Nanobody changes against a DUF2007 domain-containing protein

A methionine sits between an aspartate and a leucine in the acidic tail of the target, a DUF2007 domain-containing protein from Bacteroidota. The starting nanobody reaches across this tail and a helical surface beside it. No experiment backs what follows: every structure and binding outcome is computed.

Target sequence, possibly one domain of the protein: MKENWIKIYSSQDLVKVKIAEDVLKQNGIESHILNKPDSMLPMLGEAELYTLPEKAEAARKVLQENDMLD

Starting nanobody: QVKLEESGGGSVQAGGSLRLSCAASGHIGIRLTMGWFRQVPGKEREGVARINSVFDRTWYADSVRDRFTISQDNAKNTVYLQMNSLKLEDTAIYYCTLRVLDISGPDGLYDVWGQGTQVTVSS

This is the structural model for those sequences.
């Protein structure tokens, strides 16, 4: 985990998080997935998507424009 | 290659309804977002409605909210736009759009546009 990076998206569906990462990559925004399985019930874990603080606003805008955020 | 086949346009009196259809074929990768734009000749295109099939999210322009409904049939790669309570200002050319995510190709994220279908609302 990179210390200064912030979470911009999460889902229990890793496929959705990977698609979001790919969309950001195509828009020139670096991001990283952290997969956090629940230790007791792994299927209830979440995957999280992180980016640099200075890229966070642009990243959220890209995800919103692609109808991936509320 | 990716193709969009539009149908369902035509003429209707104000207050009436029309249903547009758009079928996508030939794409490789993920069909991310499908939707509709419209254009009145001499004016800029404006978004009407979109659906993101992967994230199950829809978007509507304020001018059509509560009158138009976008839906999809994933088995047929088809989206539908049900247009109810049509108004004179809804008269336009309606274009189907598709956004594809295909990270294996040279263009990883790209848009495809249909040829457009005329919707005419008369009083």
């Amino acid at each position: 985990m990179k210390e200064n990076w912030i979470k911009i998206y999460s889902s229990q569906d890793l496929v959705k998080v990977k698609i979001a990462e790919d969309v950001l990559k195509q828009n020139g925004i670096e991001s990283h997935i952290l997969n956090k399985p629940d230790s007791m019930l792994p299927m209830l874990g979440e995957a999280e998507l992180y980016t640099l603080p200075e890229k966070a606003e642009a990243a959220r805008k890209v995800l919103q424009e692609n109808d991936m955020l509320d | 290659q990716v193709k969009l086949e539009e149908s369902g346009g035509g003429s209707v009196q104000a207050g009436g309804s029309l249903r547009l259809s758009c079928a996508a074929s030939g794409h490789i990768g993920i069909r991310l977002t499908m939707g509709w734009f419209r254009q009145v000749p001499g004016k800029e295109r404006e978004g009407v409605a979109r659906i993101n099939s992967v994230f199950d999210r829809t978007w509507y322009a304020d001018s059509v909210r509560d009158r138009f409904t976008i839906s999809q049939d994933n088995a047929k790669n088809t989206v539908y736009l049900q247009m109810n309570s049509l108004k004179l200002e809804d008269t336009a050319i309606y274009y189907c759009t598709l956004r594809v995510l295909d990270i294996s190709g040279p263009d990883g994220l790209y848009d495809v546009w249909g040829q457009g279908t005329q919707v005419t609302v008369s009083s």

Numbering runs sequentially along each chain, not by an antibody scheme. Every change is in the binder, and each variant is made from and compared with the incumbent, the best design so far.

1. In CDR3, Ile103 rests against target Asp22, while Gly105 and Asp107 make no lasting contact. True or false: Ile103 to Pro, Gly105 to Ile and Asp107 to Asn together alter predicted binding very little. Result: False; it improves, and this variant becomes the incumbent. Pro103 stays against Asp22, and the backbones of Ile105, Asn107 and Gly108 now hydrogen-bond to target Gln26. The loop may be better shaped for that helix, though no single change can be credited.

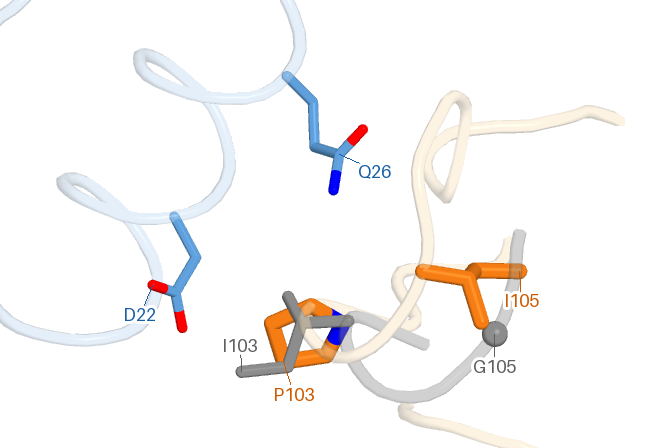
Ile103 to Pro and Gly105 to Ile near target Asp22 and Gln26, with old side chains gray, new ones orange and target residues blue. Throughout, dashed lines are the polar contacts of just the one model drawn; some don't hold up in repeat predictions, and the text doesn't count them.

2. Leu32 in CDR1 touches target Asn66 and Met68. Does Leu32 to Phe strengthen or weaken the modelled complex? Result: Weakens it. Phe32 keeps Asn66 but loses Met68; the rigid ring may fit this space less well than leucine.

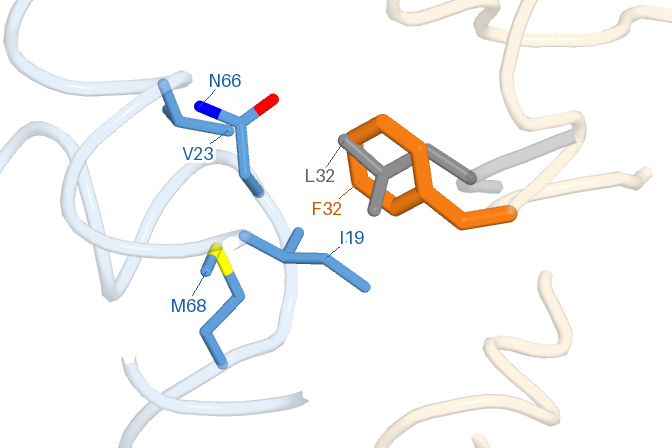
Leu32 to Phe, with target Ile19, Val23, Asn66 and Met68.

3. Phe55 in CDR2 nestles among target Tyr9, Lys16, Ile19 and Met68. Would you expect Phe55 to Leu to improve or spoil binding? Result: It is predicted to spoil it. Leu55 reaches only Lys16 and Met68, and binder Leu32 and Arg57 also lose Met68. Leucine is probably too small to span this largely hydrophobic patch.

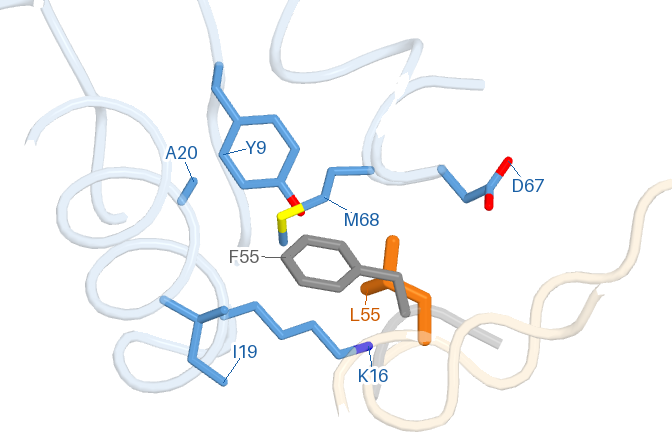
Phe55 to Leu, with target Tyr9, Lys16, Ile19, Ala20, Asp67 and Met68.

4. Gly108 in CDR3 hydrogen-bonds through its backbone to target Gln26. Gly108 to Val: good idea or bad idea? Result: Bad idea; predicted binding drops sharply, and the binder cannot be placed reliably. The loop may need glycine's small size or its unusual backbone freedom.

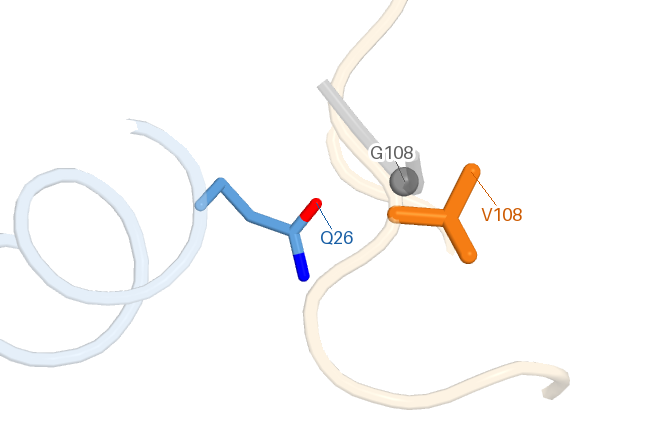
Gly108 to Val beside target Gln26.

5. Phe55 touches target Tyr9, Lys16, Ile19 and Met68. Arg57, also in CDR2, lies along target Asp67 to Asp70, hydrogen-bonding to the Leu69 backbone and forming a salt bridge with Asp70. True or false: Phe55 to Met with Arg57 to Trp alters predicted binding very little. Result: False; it deteriorates. Met55 loses Tyr9 and Ile19, Trp57 touches only Asp67, and binder Leu32 loses its contacts. Either the missing phenyl ring or the missing charge could be responsible.

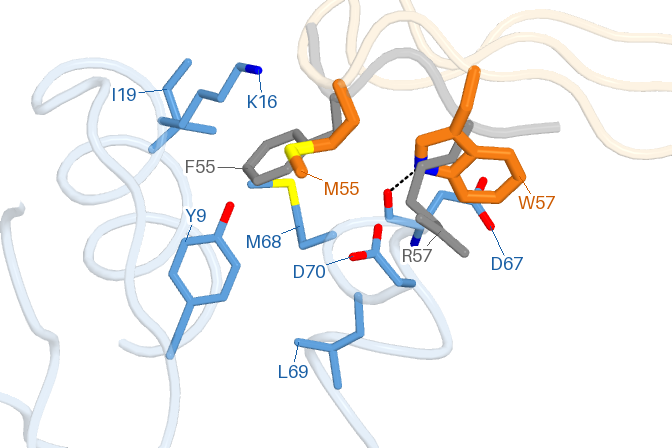
Phe55 to Met and Arg57 to Trp, with target Tyr9, Lys16, Ile19 and Asp67 to Asp70.

6. Arg50 in CDR2 forms a salt bridge with target Asp67, and the Asn107 backbone bonds to target Gln26. Do Arg50 to Lys and Asn107 to Ser strengthen or weaken the modelled complex? Result: They weaken it. Lys50 keeps the bridge and binder Thr33 gains a hydrogen bond to Asp67, but Ser107 only grazes Gln26 and binder Leu32 loses target Asn66. The lost backbone bond may matter, though the changes cannot be separated.

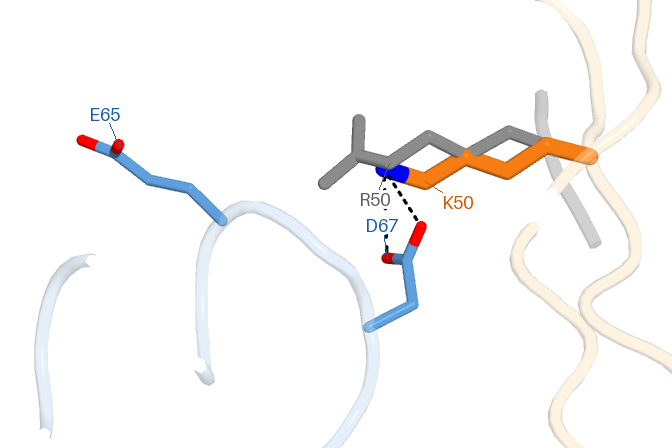
Arg50 to Lys, with target Glu65 and Asp67.

7. Phe55 occupies the patch around target Ile19; in CDR3, Asp102 brushes target Gln26 and Leu109 leans on it. Would you expect Phe55 to Leu, Asp102 to Tyr and Leu109 to Met together to improve or spoil binding? Result: They are predicted to spoil it. Tyr102 gains a backbone bond to Gln26, and Met109 adds target Val23. However, Leu55 again misses Tyr9 and Ile19, binder Ile30 loses Ile19, and binder Leu32 trades Asn66 and Met68 for Val23. Leu55, unfavorable alone, is the likeliest cause.

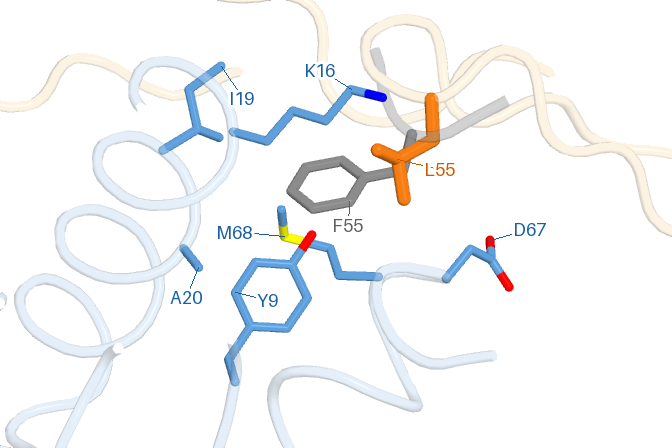
Phe55 to Leu, with target Tyr9, Lys16, Ile19, Ala20, Asp67 and Met68.

8. Asn52 in CDR2 hydrogen-bonds to the backbone of target Asn66 and touches Asp67. Asn52 to Thr: good idea or bad idea? Result: Neither, really; predicted binding holds about steady, and the incumbent stays. Thr52 bonds to Asp67 instead, while binder Arg57 loses Met68. One small polar side chain apparently stands in for another.

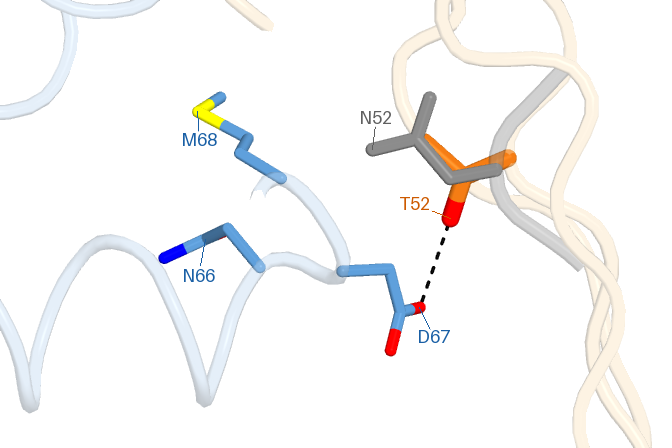
Asn52 to Thr, with target Asn66, Asp67 and Met68.

9. In CDR3, Leu101 lies against target Asp22 and Val23, and Leu109 against Gln26. True or false: Leu101 to Ile with Leu109 to Arg alters predicted binding very little. Result: False; it deteriorates greatly, leaving no trustworthy arrangement of the complex. Branching next to the backbone at 101, or charge at 109, may disturb the fit against the helix.

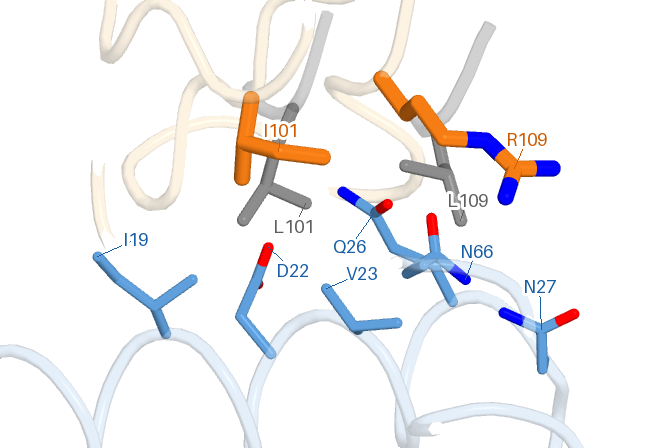
Leu101 to Ile and Leu109 to Arg, with target Ile19, Asp22, Val23, Gln26, Asn27 and Asn66.

10. Phe55 contacts target Tyr9, Lys16, Ile19 and Met68, and the Gly108 backbone bonds to target Gln26. Do Phe55 to Tyr and Gly108 to Tyr strengthen or weaken the modelled complex? Result: They weaken it severely, and the binder's position becomes uncertain. Losing Gly108 could suffice, as valine suggests, so this says little about tyrosine at 55.

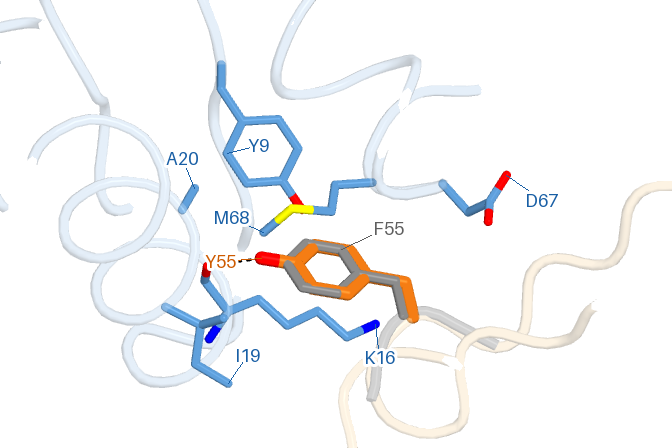
Phe55 to Tyr, with target Tyr9, Lys16, Ile19, Ala20, Asp67 and Met68.

11. Arg99 in CDR3 hydrogen-bonds to target Asn66. Would you expect Arg99 to Lys to improve or spoil binding? Result: It seems to do neither in the prediction, and the incumbent stays. Lys99 touches Asn66 without the bond, while binder Leu32 loses Met68 and Arg57 lies less closely against target Asp70. The hydrogen bond appears dispensable.

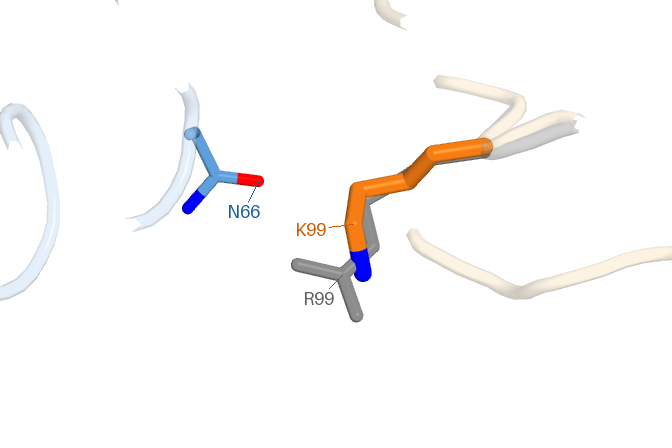
Arg99 to Lys beside target Asn66.

12. Val54 in CDR2 sits against target Ile19. Val54 to Ile: good idea or bad idea? Result: Good idea; predicted affinity rises, and this variant becomes the incumbent. Ile54 keeps the same partner, while binder Leu32 loses Met68 and Arg57 eases away from Asp70. The contacts do not explain the gain, but the extra carbon may cover Ile19 better.

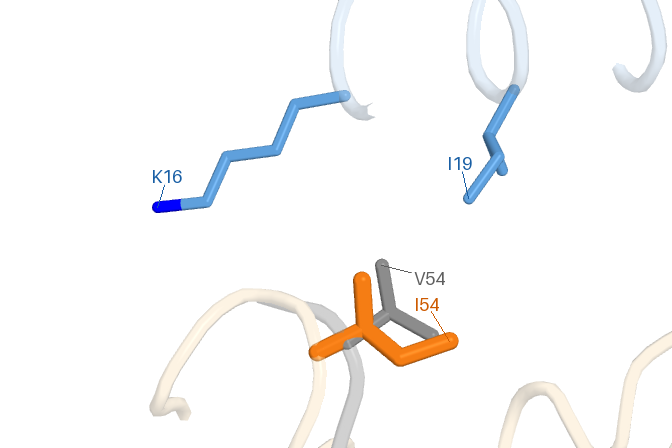
Val54 to Ile, with target Lys16 and Ile19.

13. Pro103 rests against target Asp22. True or false: Pro103 to Leu alters predicted binding very little. Result: False; it deteriorates. Leu103 adds target Gln26, but binder Leu101 loses Asp22 and Val23. Binder Leu32 swaps Asn66 for Met68, and Thr33 meets Asp67. Proline's rigid ring may hold CDR3 so that Leu101 meets the helix.

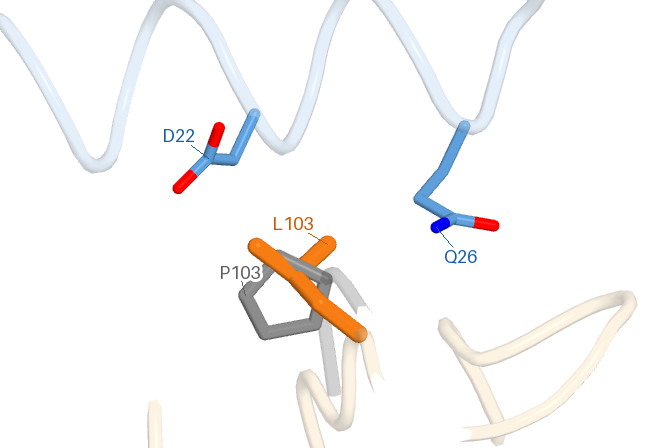
Pro103 to Leu, with target Asp22 and Gln26.

14. Ile54 touches target Ile19. Does Ile54 to Asp strengthen or weaken the modelled complex? Result: Weakens it drastically, and no dependable binding position emerges. A carboxylate against a hydrocarbon side chain probably gives up water without gaining a polar partner.

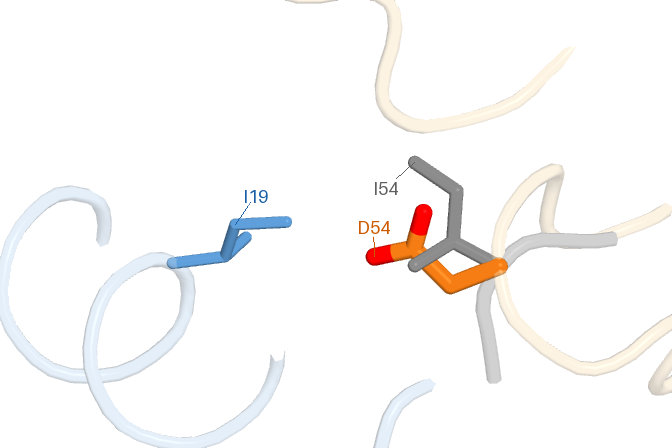
Ile54 to Asp beside target Ile19, with the variant laid onto the earlier design's pose.

15. Ile54 meets target Ile19, Pro103 meets Asp22, and the Gly108 backbone bonds to Gln26. Would you expect Ile54 to Asn, Pro103 to Arg and Gly108 to Leu together to improve or spoil binding? Result: They are predicted to spoil it badly, with no credible placement of the binder. Each position has already proved sensitive alone, so any of these changes could contribute.

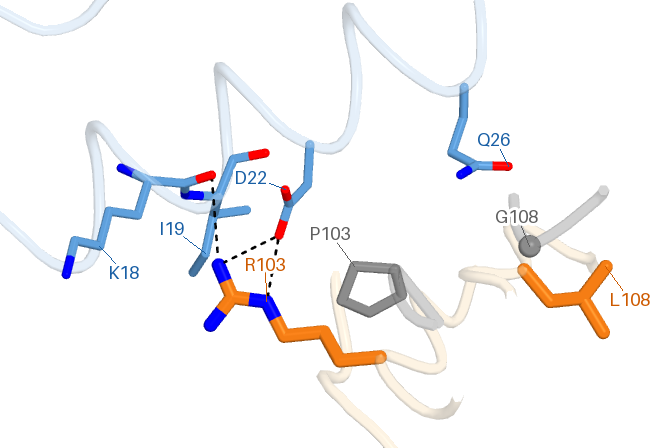
Pro103 to Arg and Gly108 to Leu, with target Lys18, Ile19, Asp22 and Gln26.

16. Gly29 in CDR1 and Thr58 in CDR2 have no persistent target contact. Gly29 to Pro with Thr58 to Ile: good idea or bad idea? Result: Good idea; predicted affinity rises, and this variant becomes the incumbent. Neither new residue settles against the target, so contacts offer no explanation. Proline might stiffen CDR1, or isoleucine might steady the CDR2 strand.

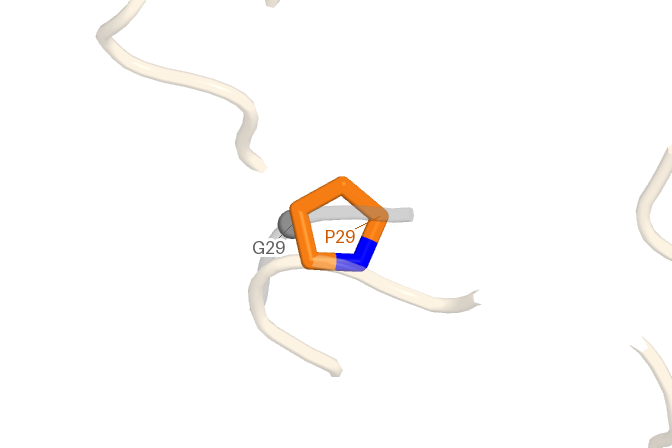
Gly29 to Pro, with no target residue close enough to be drawn.

The best design carries Pro29, Ile54, Ile58, Pro103, Ile105 and Asn107. It is predicted to bind far better than the start, with a confidently modelled interface.

Final nanobody: QVKLEESGGGSVQAGGSLRLSCAASGHIPIRLTMGWFRQVPGKEREGVARINSIFDRIWYADSVRDRFTISQDNAKNTVYLQMNSLKLEDTAIYYCTLRVLDPSIPNGLYDVWGQGTQVTVSS

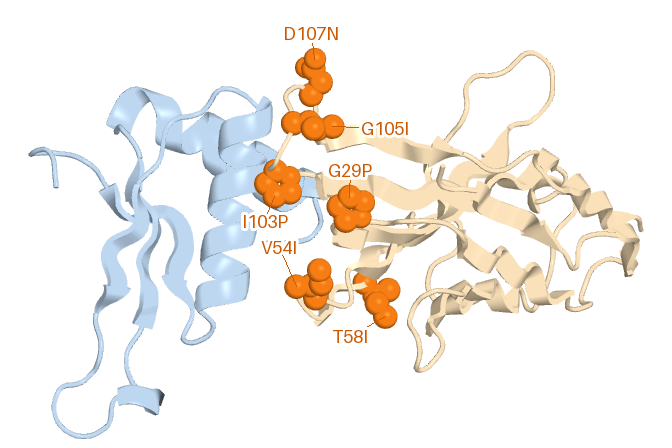
The final complex, with the target pale blue, the binder pale orange and side chains that differ from the start as orange spheres.

The predictions favor hydrophobic cover around target Ile19: isoleucine at binder position 54, and phenylalanine at 55 reaching Tyr9, Lys16 and Met68. At the acidic tail, the favored design pairs binder Arg50 with target Asp67 and Arg57 with Asp70. Near target Asn66, the predictions prefer leucine at 32 and accept asparagine or threonine at 52 and arginine or lysine at 99.

Along the helix, they favor a CDR3 that lays Leu101, Pro103 and Leu109 against target Asp22, Val23 and Gln26, and offers its backbone to Gln26 with glycine kept at 108. Pro29 and Ile58 are favored as a pair, without direct contact. The predictions argue against charge at 54, leucine at 55 or 103, phenylalanine at 32, larger residues at 108, and Ile101 combined with Arg109.